The target was an ATP-binding cassette domain-containing protein from Flammeovirgaceae, possibly shown as one domain of a longer chain. Domains of this family bind and hydrolyse ATP. The binder was a minibinder of 69 residues. All the structures and binding effects described here were computed; none was measured in a laboratory.

Target sequence: MDIQLTALNKKFARDWIFKKLDFQFEIGKKYAITGNNGSGKTTLLRIIAGIDQLSSGEIKYSLNGENIPVEKIFKLLSYAGPYTELIEEFKLSELIDFYLKFKALEIDKAEFIAKTGFRGFEDKIVKNFSSGMKQKLKLGLALYTKNNLVLLDEPTSNFDQINTNWYLDLIKKKYLNKTIIICSNQKIEYDFCDQVLNIMDYKK

Starting binder sequence: GQERYERQFDRWAVRHILRAHRRRTGGNAEELADEALEQIKELRVFYGIRPLTRAEERAARAENRRLAQ

Modelled complex:
Amino acid sequence: MDIQLTALNKKFARDWIFKKLDFQFEIGKKYAITGNNGSGKTTLLRIIAGIDQLSSGEIKYSLNGENIPVEKIFKLLSYAGPYTELIEEFKLSELIDFYLKFKALEIDKAEFIAKTGFRGFEDKIVKNFSSGMKQKLKLGLALYTKNNLVLLDEPTSNFDQINTNWYLDLIKKKYLNKTIIICSNQKIEYDFCDQVLNIMDYKK
Amino acid sequence: GQERYERQFDRWAVRHILRAHRRRTGGNAEELADEALEQIKELRVFYGIRPLTRAEERAARAENRRLAQ
Repeated sequence: MDIQLTALNKKFARDWIFKKLDFQFEIGKKYAITGNNGSGKTTLLRIIAGIDQLSSGEIKYSLNGENIPVEKIFKLLSYAGPYTELIEEFKLSELIDFYLKFKALEIDKAEFIAKTGFRGFEDKIVKNFSSGMKQKLKLGLALYTKNNLVLLDEPTSNFDQINTNWYLDLIKKKYLNKTIIICSNQKIEYDFCDQVLNIMDYKK
Repeated sequence: GQERYERQFDRWAVRHILRAHRRRTGGNAEELADEALEQIKELRVFYGIRPLTRAEERAARAENRRLAQ
């Protein structure tokens, strides 16, 4: 997914979140969005995801030379943030089956469960998962989804070192047909990225 | 095909809003309805369910406000 941001402006109430933001994301590359907490990193990621709206400016999404309308981009992306809530009343198996009604995974369900370390948890209710387990499930779904754009917000939130290493092994693979964008302030989450967008460069 | 699963999500989202509202104290109905709508919008993208139209967002905000009162 190639994404061109042209003169993006976002105002919330009376405060500018960012102004005149220009940036290009290229297929096959990994990017970090950095900045102080509350600086607008999540807002920019949500705008790219089609969740939030710009104040002004333009986003162009293209795949194989064709423009993709913003109302169709949801089919081509995955999104995971620390406050993204799972349907916790489901068992793990049921949640994955529900996800598969709308999305496809690069691997089958049994392999997904194995690769995410959830063998034996298939019949466990997700509400009883620890915060680290819930975060790992969200990341696994986002990174194993068959798509062209991966959007991650604070991906190692609530992780111990074992789960952080799992994330690093997975995210550092080559994804030639994907663009990966990571909101982070922790260098370990993004130091492997090809380019960094510092949101603070676009304040005032 | 996907319509019954979207309805299942919508029913869960309504229950989730009610539970979140009961856990929050001191919030006015308008603020809580707005917060719930933003959570629903993010979750629809996460699960790959089509985004709400602006008209649907207005209707969902109005419903959330009624449930929050």

The starting binder met the target mainly through its first two helices, with a loop and the beginning of a third helix adding contacts at one edge. On helix 1, binder Y5 and Q2 lay against target F102, Q8 against F98, and W12 against I87, while R19 formed a salt bridge with target E89. On helix 2, binder E38 and E42 both paired with target R46, and E38 also sat near the like-charged D52. F46 reached into a largely hydrophobic patch that included target L86, Y99 and L141, and Y47 covered I87, F98 and Y99. In the loop after helix 2, binder I49 touched F102, and R50 and P51 touched F74. R54, in helix 3, hydrogen-bonded to Q53. The target thus offered greasy, aromatic ground beside a few charged residues and an exposed loop, residues 81 to 90. Each step below tried one swap on the best design so far, called the reference.

The first step was L43->S, on helix 2 facing the target loop. The variant was predicted to bind more strongly, and it became the reference. L43 had rested its hydrophobic side chain on target T84 and E85; S43 instead made a hydrogen bond to the backbone of E85. Nearby, binder W12 gained contact with E85, and Q39 and E42 gained contact with Y83. A likely reason is that a small polar side chain suited this polar stretch of loop better than a greasy one.

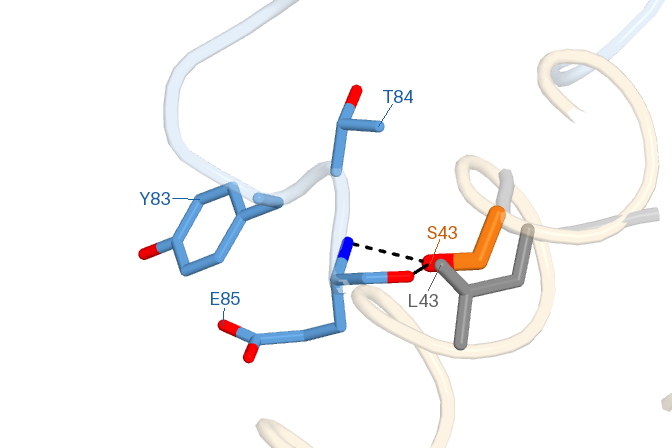
L43->S in close-up, with the old side chain in gray, the new one in orange and target residues Y83, T84 and E85 in blue. These views use one predicted model apiece and draw its polar contacts as dashes; a bond that most other predictions lack is treated as absent in the text.

Next came E6->V, on helix 1. In terms of binding, it was predicted to be a large step backward, so the reference stayed as it was. E6 had made only a glancing contact with target F102, and V6 made no lasting one. Binder W12 also lost its contact with E85. Such small changes do not account for so large a predicted loss, and the cause remains open.

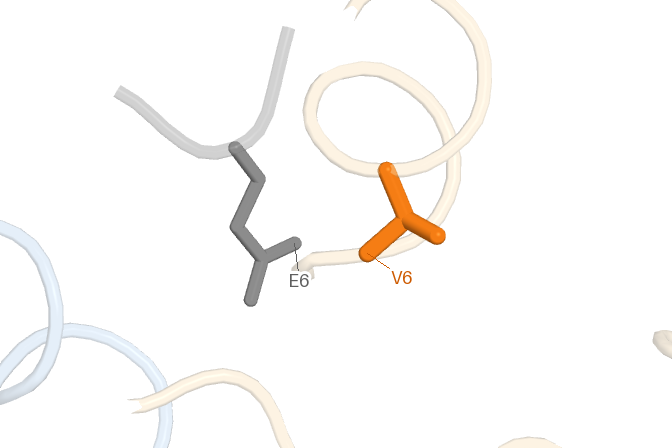
E6->V in close-up, with the old binder laid onto the new pose and no target residue near enough to be drawn.

The third step, R58->E, reversed a charge on helix 3. Carrying it, the complex was predicted to be about as stable as the reference, which was kept. Neither R58 nor E58 held any lasting contact with the target. The simplest inference is that this position lay too far from the interface for its charge to matter much.

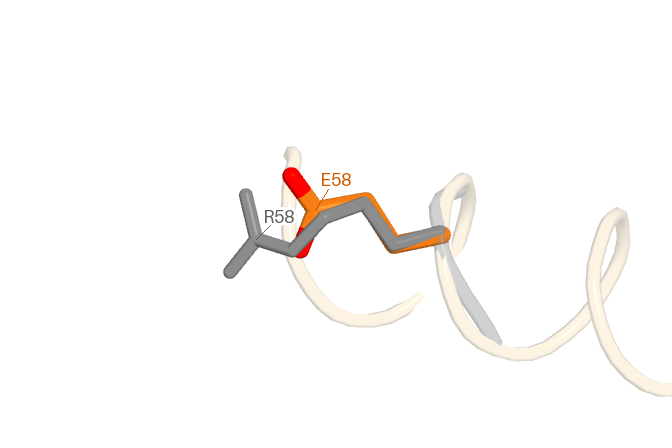
R58->E in close-up, with no target residue near enough to be drawn.

L18->A followed, trimming a hydrophobic side chain on helix 1. Under this swap the interface was expected to become neither stronger nor weaker, and the reference did not change. Position 18 did not touch the target with either residue. Elsewhere, binder E42 picked up a hydrogen bond to the backbone of target G81, with no clear predicted benefit. Losing the bulk of L18 probably cost little because that bulk was not being used against the target.

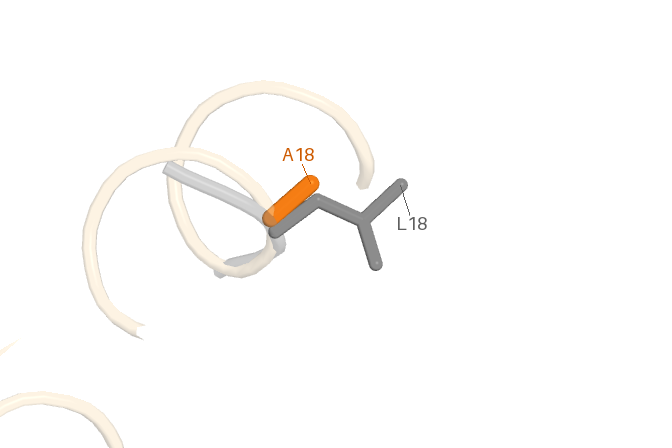
L18->A in close-up, with no target residue near enough to be drawn.

The fifth step was G48->S, in the loop just after helix 2. The variant was predicted to bind far less strongly, and the reference was retained. G48 had only grazed target F74, F102 and K103. With S48, the binder could not be placed on the target with any confidence, so there are no new contacts to compare. One possible reason is size: even a small side chain may have been too much at this position.

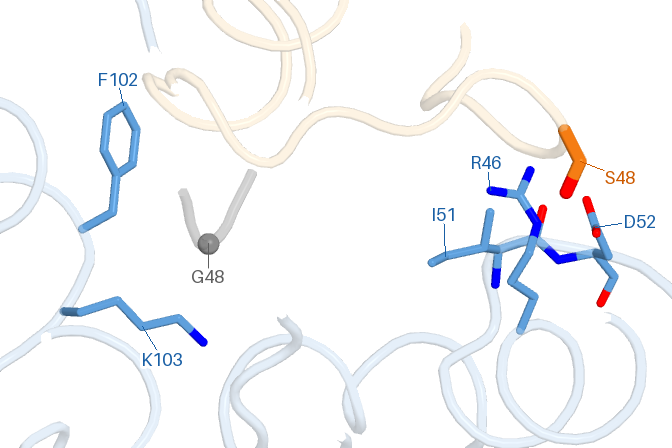
G48->S in close-up, with the variant laid onto the earlier design's pose and target residues R46, I51, D52, F102 and K103 shown.

E42->K then reversed the charge at a central position of helix 2. In terms of binding, this was predicted to be a large step backward, and the reference stood. E42 had formed a salt bridge with target R46, touched I51, Y79, G81, Y83 and T84, and hydrogen-bonded to T84 and to the backbone of Y83 and T84. K42 kept only a contact with R46, now a neighbor of like charge. The salt bridge between binder R19 and target E89 disappeared as well, although F9 gained contacts with I87 and F98. Placing a positive charge beside R46 probably explains much of the predicted loss.

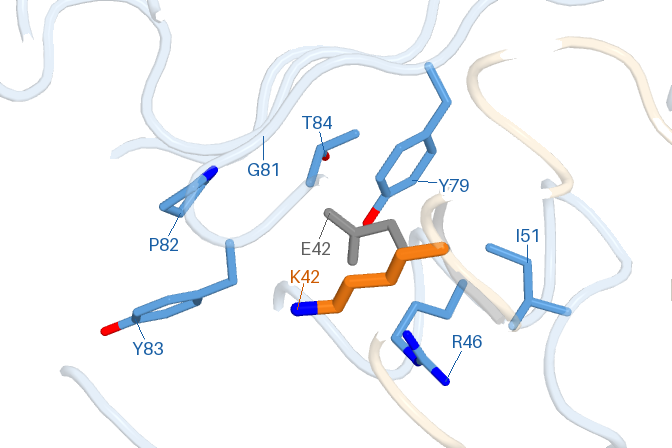
E42->K in close-up, with target residues R46, I51, Y79, G81, P82, Y83 and T84 shown.

At the start of helix 1, the next step was Q2->K. Carrying it, the complex was predicted to be less stable than the reference, which remained in place. Q2 had hydrogen-bonded to the backbone of target K101 while lying against F102. K2 kept the F102 contact but lost the hydrogen bond. New contacts from binder F9 to I87 and from W12 to L86 did not bring a predicted gain. The missing hydrogen bond is the most direct explanation.

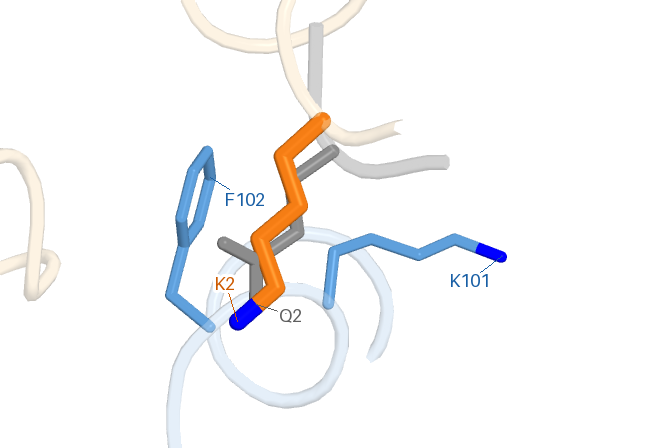
Q2->K in close-up, with target residues K101 and F102 shown.

The eighth step returned to position 43 with S43->Y. Under this swap the interface was expected to become weaker, and the reference was unchanged. S43 had hydrogen-bonded to the backbone of target E85. Y43 did so to the backbone of Y83 instead and lay against T84 and E85. Around it, binder W12 lost E85, and Q39 lost both Y83 and E85, although K41 gained a hydrogen bond to the backbone of I51. The larger side chain made more contact of its own, but its bulk may have disturbed its neighbors.

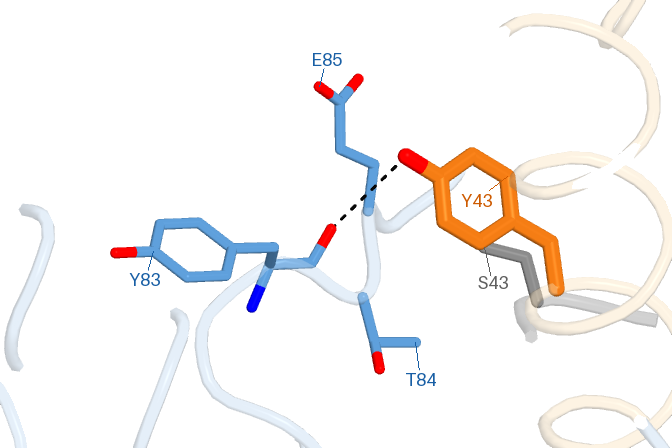
S43->Y in close-up, with target residues Y83, T84 and E85 shown.

I49->F put an aromatic ring in the loop after helix 2. The variant was predicted to bind far less strongly, so the reference was kept. I49 had rested on target F102; F49 touched both F98 and F102. Yet binder Q2 lost its hydrogen bond to the backbone of K101, Q8 let go of F98, and E42 let go of I51. F9, W12 and Q39 gained contacts with I87, E89 and E85 respectively. The larger ring may have claimed space that the surrounding contacts needed, even though it suited an aromatic surface.

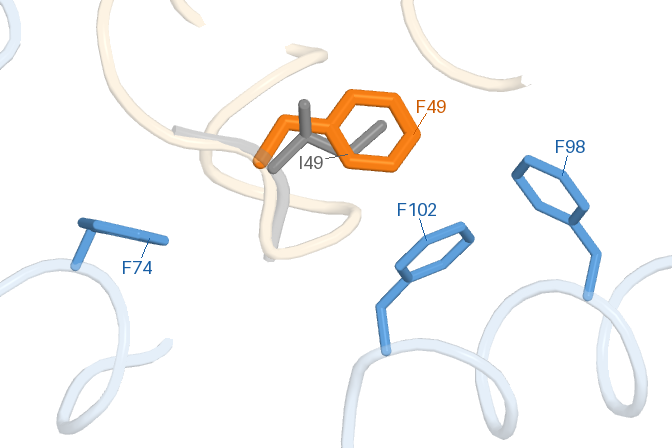
I49->F in close-up, with target residues F74, F98 and F102 shown.

R50->Q came next, one residue further along the loop. In terms of binding, it was predicted to be neither a clear gain nor a clear loss, and the reference held. R50 had lain against target F74. Q50 did the same and added a hydrogen bond to the backbone of E71. It seems the positive charge was not essential here, since the contact with F74 survived without it.

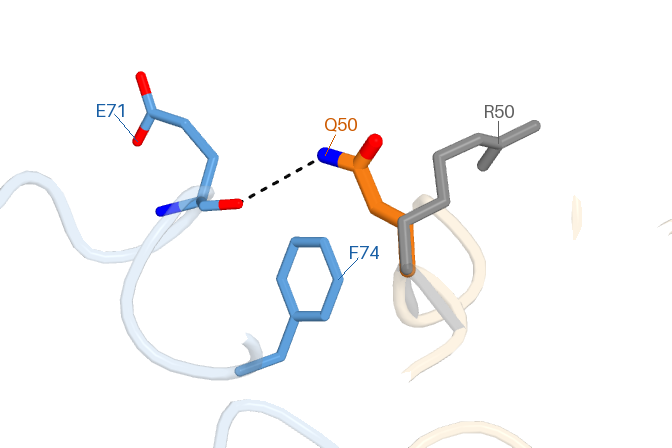
R50->Q in close-up, with target residues E71 and F74 shown.

The following step, A33->L, enlarged a hydrophobic side chain on helix 2. Carrying it, the complex was predicted to be more stable than the reference, and this variant, which also kept S43, became the new reference. Neither A33 nor L33 held a lasting contact with the target. Elsewhere, binder R15 gained a salt bridge with target E89, while W12 lost its hydrogen bond to the same residue. The effect must have been indirect, and these contacts do not settle how it arose.

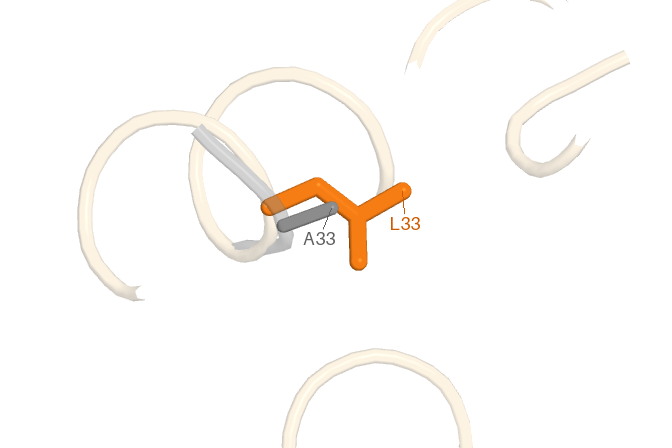
A33->L in close-up, with no target residue near enough to be drawn.

W12->Y exchanged one aromatic residue for a smaller one on helix 1. Under this swap the interface was expected to become weaker, and the reference was not replaced. W12 had lain against target E85 and I87. Y12 kept I87 and hydrogen-bonded to the backbone of L86, but lost E85. Binder E6 gained contact with F102, and E38 lost contact with Y83. The smaller side chain probably covered less of the target, a loss its new hydrogen bond did not make up.

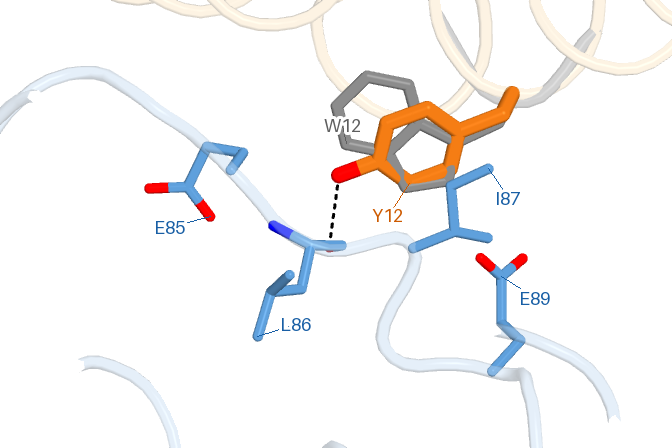
W12->Y in close-up, with target residues E85, L86, I87 and E89 shown.

With E38->V, a charged residue on helix 2 became hydrophobic. The variant was predicted to bind far less strongly, and the reference persisted. E38 had formed a salt bridge with target R46 and touched Y83, despite the like-charged D52 close by. V38 kept only Y83. The salt bridges from binder R15 and R19 to target E89 also vanished, as did the contact between H16 and E85, while W12 regained a hydrogen bond to E89. Losing the partner for R46 probably outweighed any relief from the repulsion of D52.

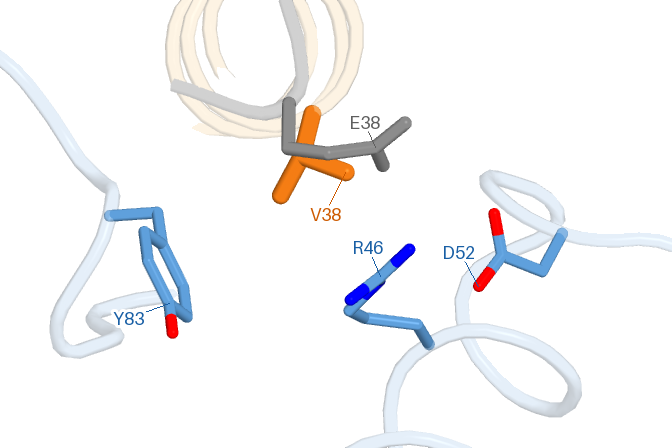
E38->V in close-up, with target residues R46, D52 and Y83 shown.

E42->D kept the negative charge at position 42 but shortened the side chain. In terms of binding, it was predicted to be neither a clear gain nor a clear loss, and the reference was left as it was. D42 preserved the salt bridge with target R46, the contacts with Y79, Y83 and T84, and the hydrogen bonds to the backbone of Y83 and T84. It gave up contact with I51 and G81 but gained a hydrogen bond to Y79. Retaining the acid, and with it the pairing to R46, probably mattered more than its exact length.

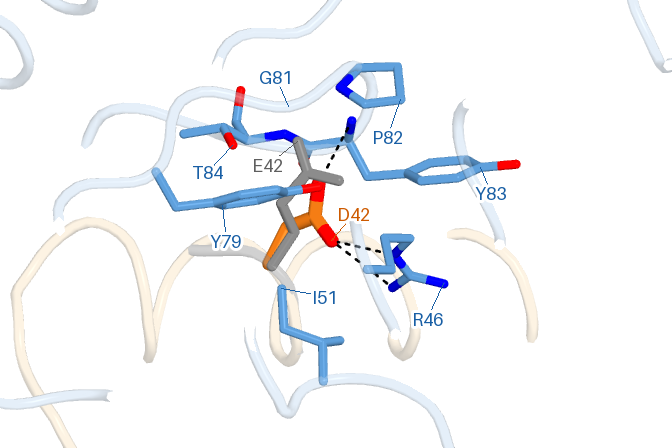
E42->D in close-up, with target residues R46, I51, Y79, G81, P82, Y83 and T84 shown.

Position 12 was then visited again with W12->I. Carrying this swap, the complex was predicted to be much less stable than the reference, which stayed. I12 still touched target I87 but, like Y12 before it, lost E85. Binder E35, E38 and Q39 all lost their contacts with Y83. An aliphatic side chain offered neither the size nor the aromatic surface of W12, which may be why the predicted loss was greater than with tyrosine.

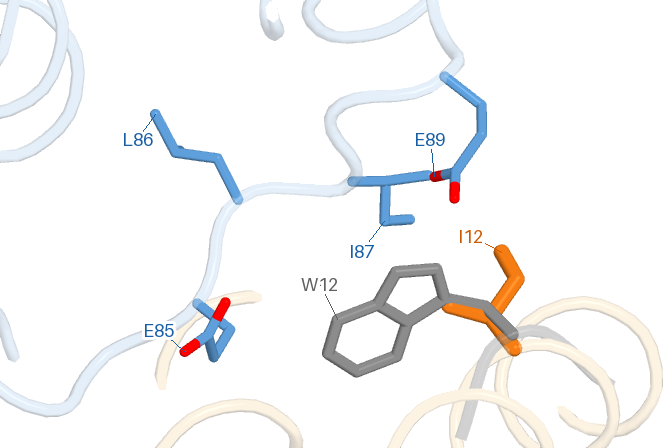
W12->I in close-up, with target residues E85, L86, I87 and E89 shown.

G48->P brought a second test of the loop glycine. Under this swap the interface was expected to become much weaker, and the reference remained. As with S48, the variant could not be placed confidently on the target, leaving no new contacts to interpret. Proline is bulkier and more rigid than glycine, and serine is bulkier too, so a need for a very small residue would fit both results without proving the cause.

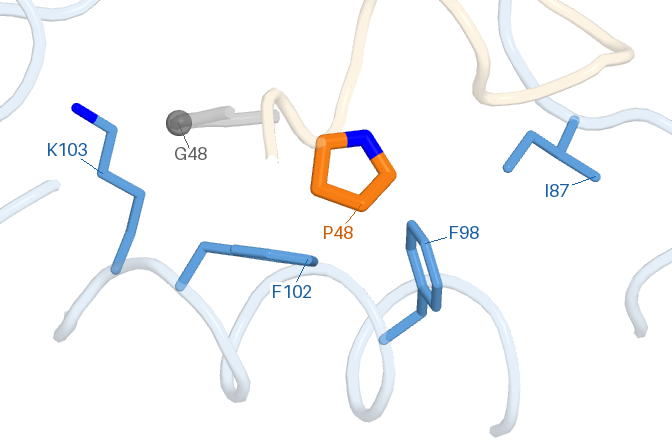
G48->P in close-up, with the variant laid onto the earlier design's pose and target residues I87, F98, F102 and K103 shown.

R50->K tried another side chain against target F74. The variant was predicted to bind about as strongly, and the reference was retained. K50 kept the contact with F74, and binder E6 gained one with F102. Arginine, glutamine and lysine all reached F74, so this spot probably asked for little beyond a fairly long side chain.

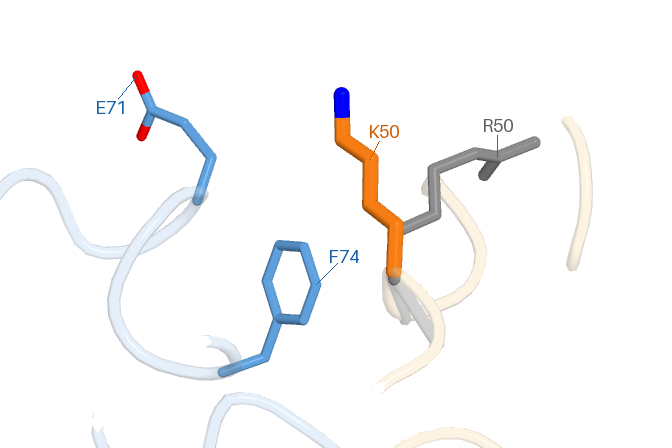
R50->K in close-up, with target residues E71 and F74 shown.

The last step, Y47->F, removed a hydroxyl group near the end of helix 2. In terms of binding, it was predicted to be neither a clear gain nor a clear loss, so it was not carried forward. Y47 had hydrogen-bonded to the backbone of target I87 and lain against I87, F98 and Y99. F47 lost the hydrogen bond but kept all three contacts and added L95, while binder E38 lost Y83. The aromatic ring probably did most of the work here, with the hydroxyl dispensable.

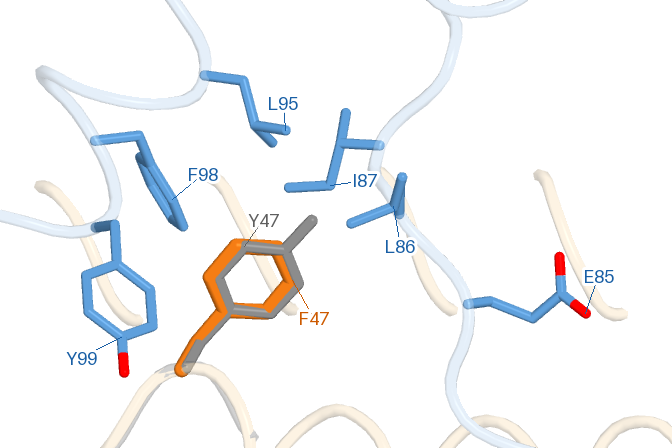
Y47->F in close-up, with target residues E85, L86, I87, L95, F98 and Y99 shown.

The best design was therefore the starting binder with two swaps, L43->S and A33->L, and it was predicted to bind far more strongly than the start.

Final binder sequence: GQERYERQFDRWAVRHILRAHRRRTGGNAEELLDEALEQIKESRVFYGIRPLTRAEERAARAENRRLAQ

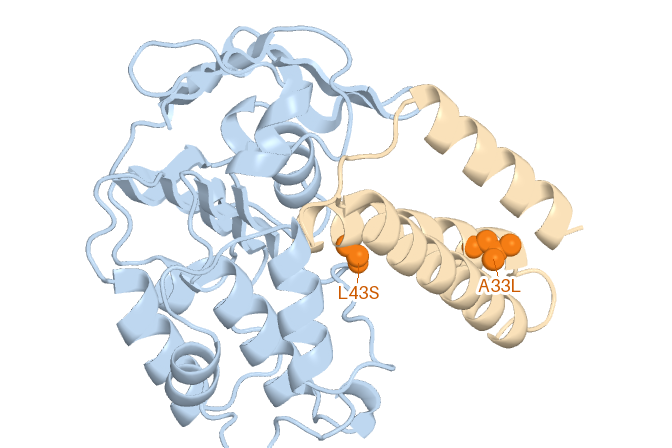
The whole final complex, with the target in pale blue, the binder in pale orange, and the swapped side chains S43 and L33 as orange spheres.

Taken together, the predictions favor a binder that answers this target's charges while covering its greasy patches. Target R46 wants acidic partners. At binder position 42 either glutamate or aspartate served, while lysine was predicted to be very costly; at position 38, glutamate was strongly preferred to valine. Opposite the target's 81 to 90 loop, position 43 favored a small polar serine over both leucine and tyrosine.

The hydrophobic and aromatic ground around I87, F98 and F102 calls for well-fitted side chains, not simply larger ones. Position 12 favored tryptophan, with tyrosine predicted to be worse and isoleucine much worse. Position 47 needed an aromatic ring, but tyrosine and phenylalanine looked equivalent. At position 49, isoleucine was strongly favored over phenylalanine, and at position 2, glutamine over lysine. F46 touched more of the greasy patch than its neighbors did, but no swap tested it.

Other positions gave more freedom or less certainty. Position 50 accepted arginine, lysine or glutamine, and positions 18 and 58 tolerated the single swap tried at each. Glycine at 48 is best left alone, since both replacements were predicted to be very harmful. Glutamate at 6 and leucine at 33 were also favored, though their contacts do not explain why. The things to avoid are positive charge facing R46, loss of the acids that pair with it, and added bulk in the loop at 48 and 49.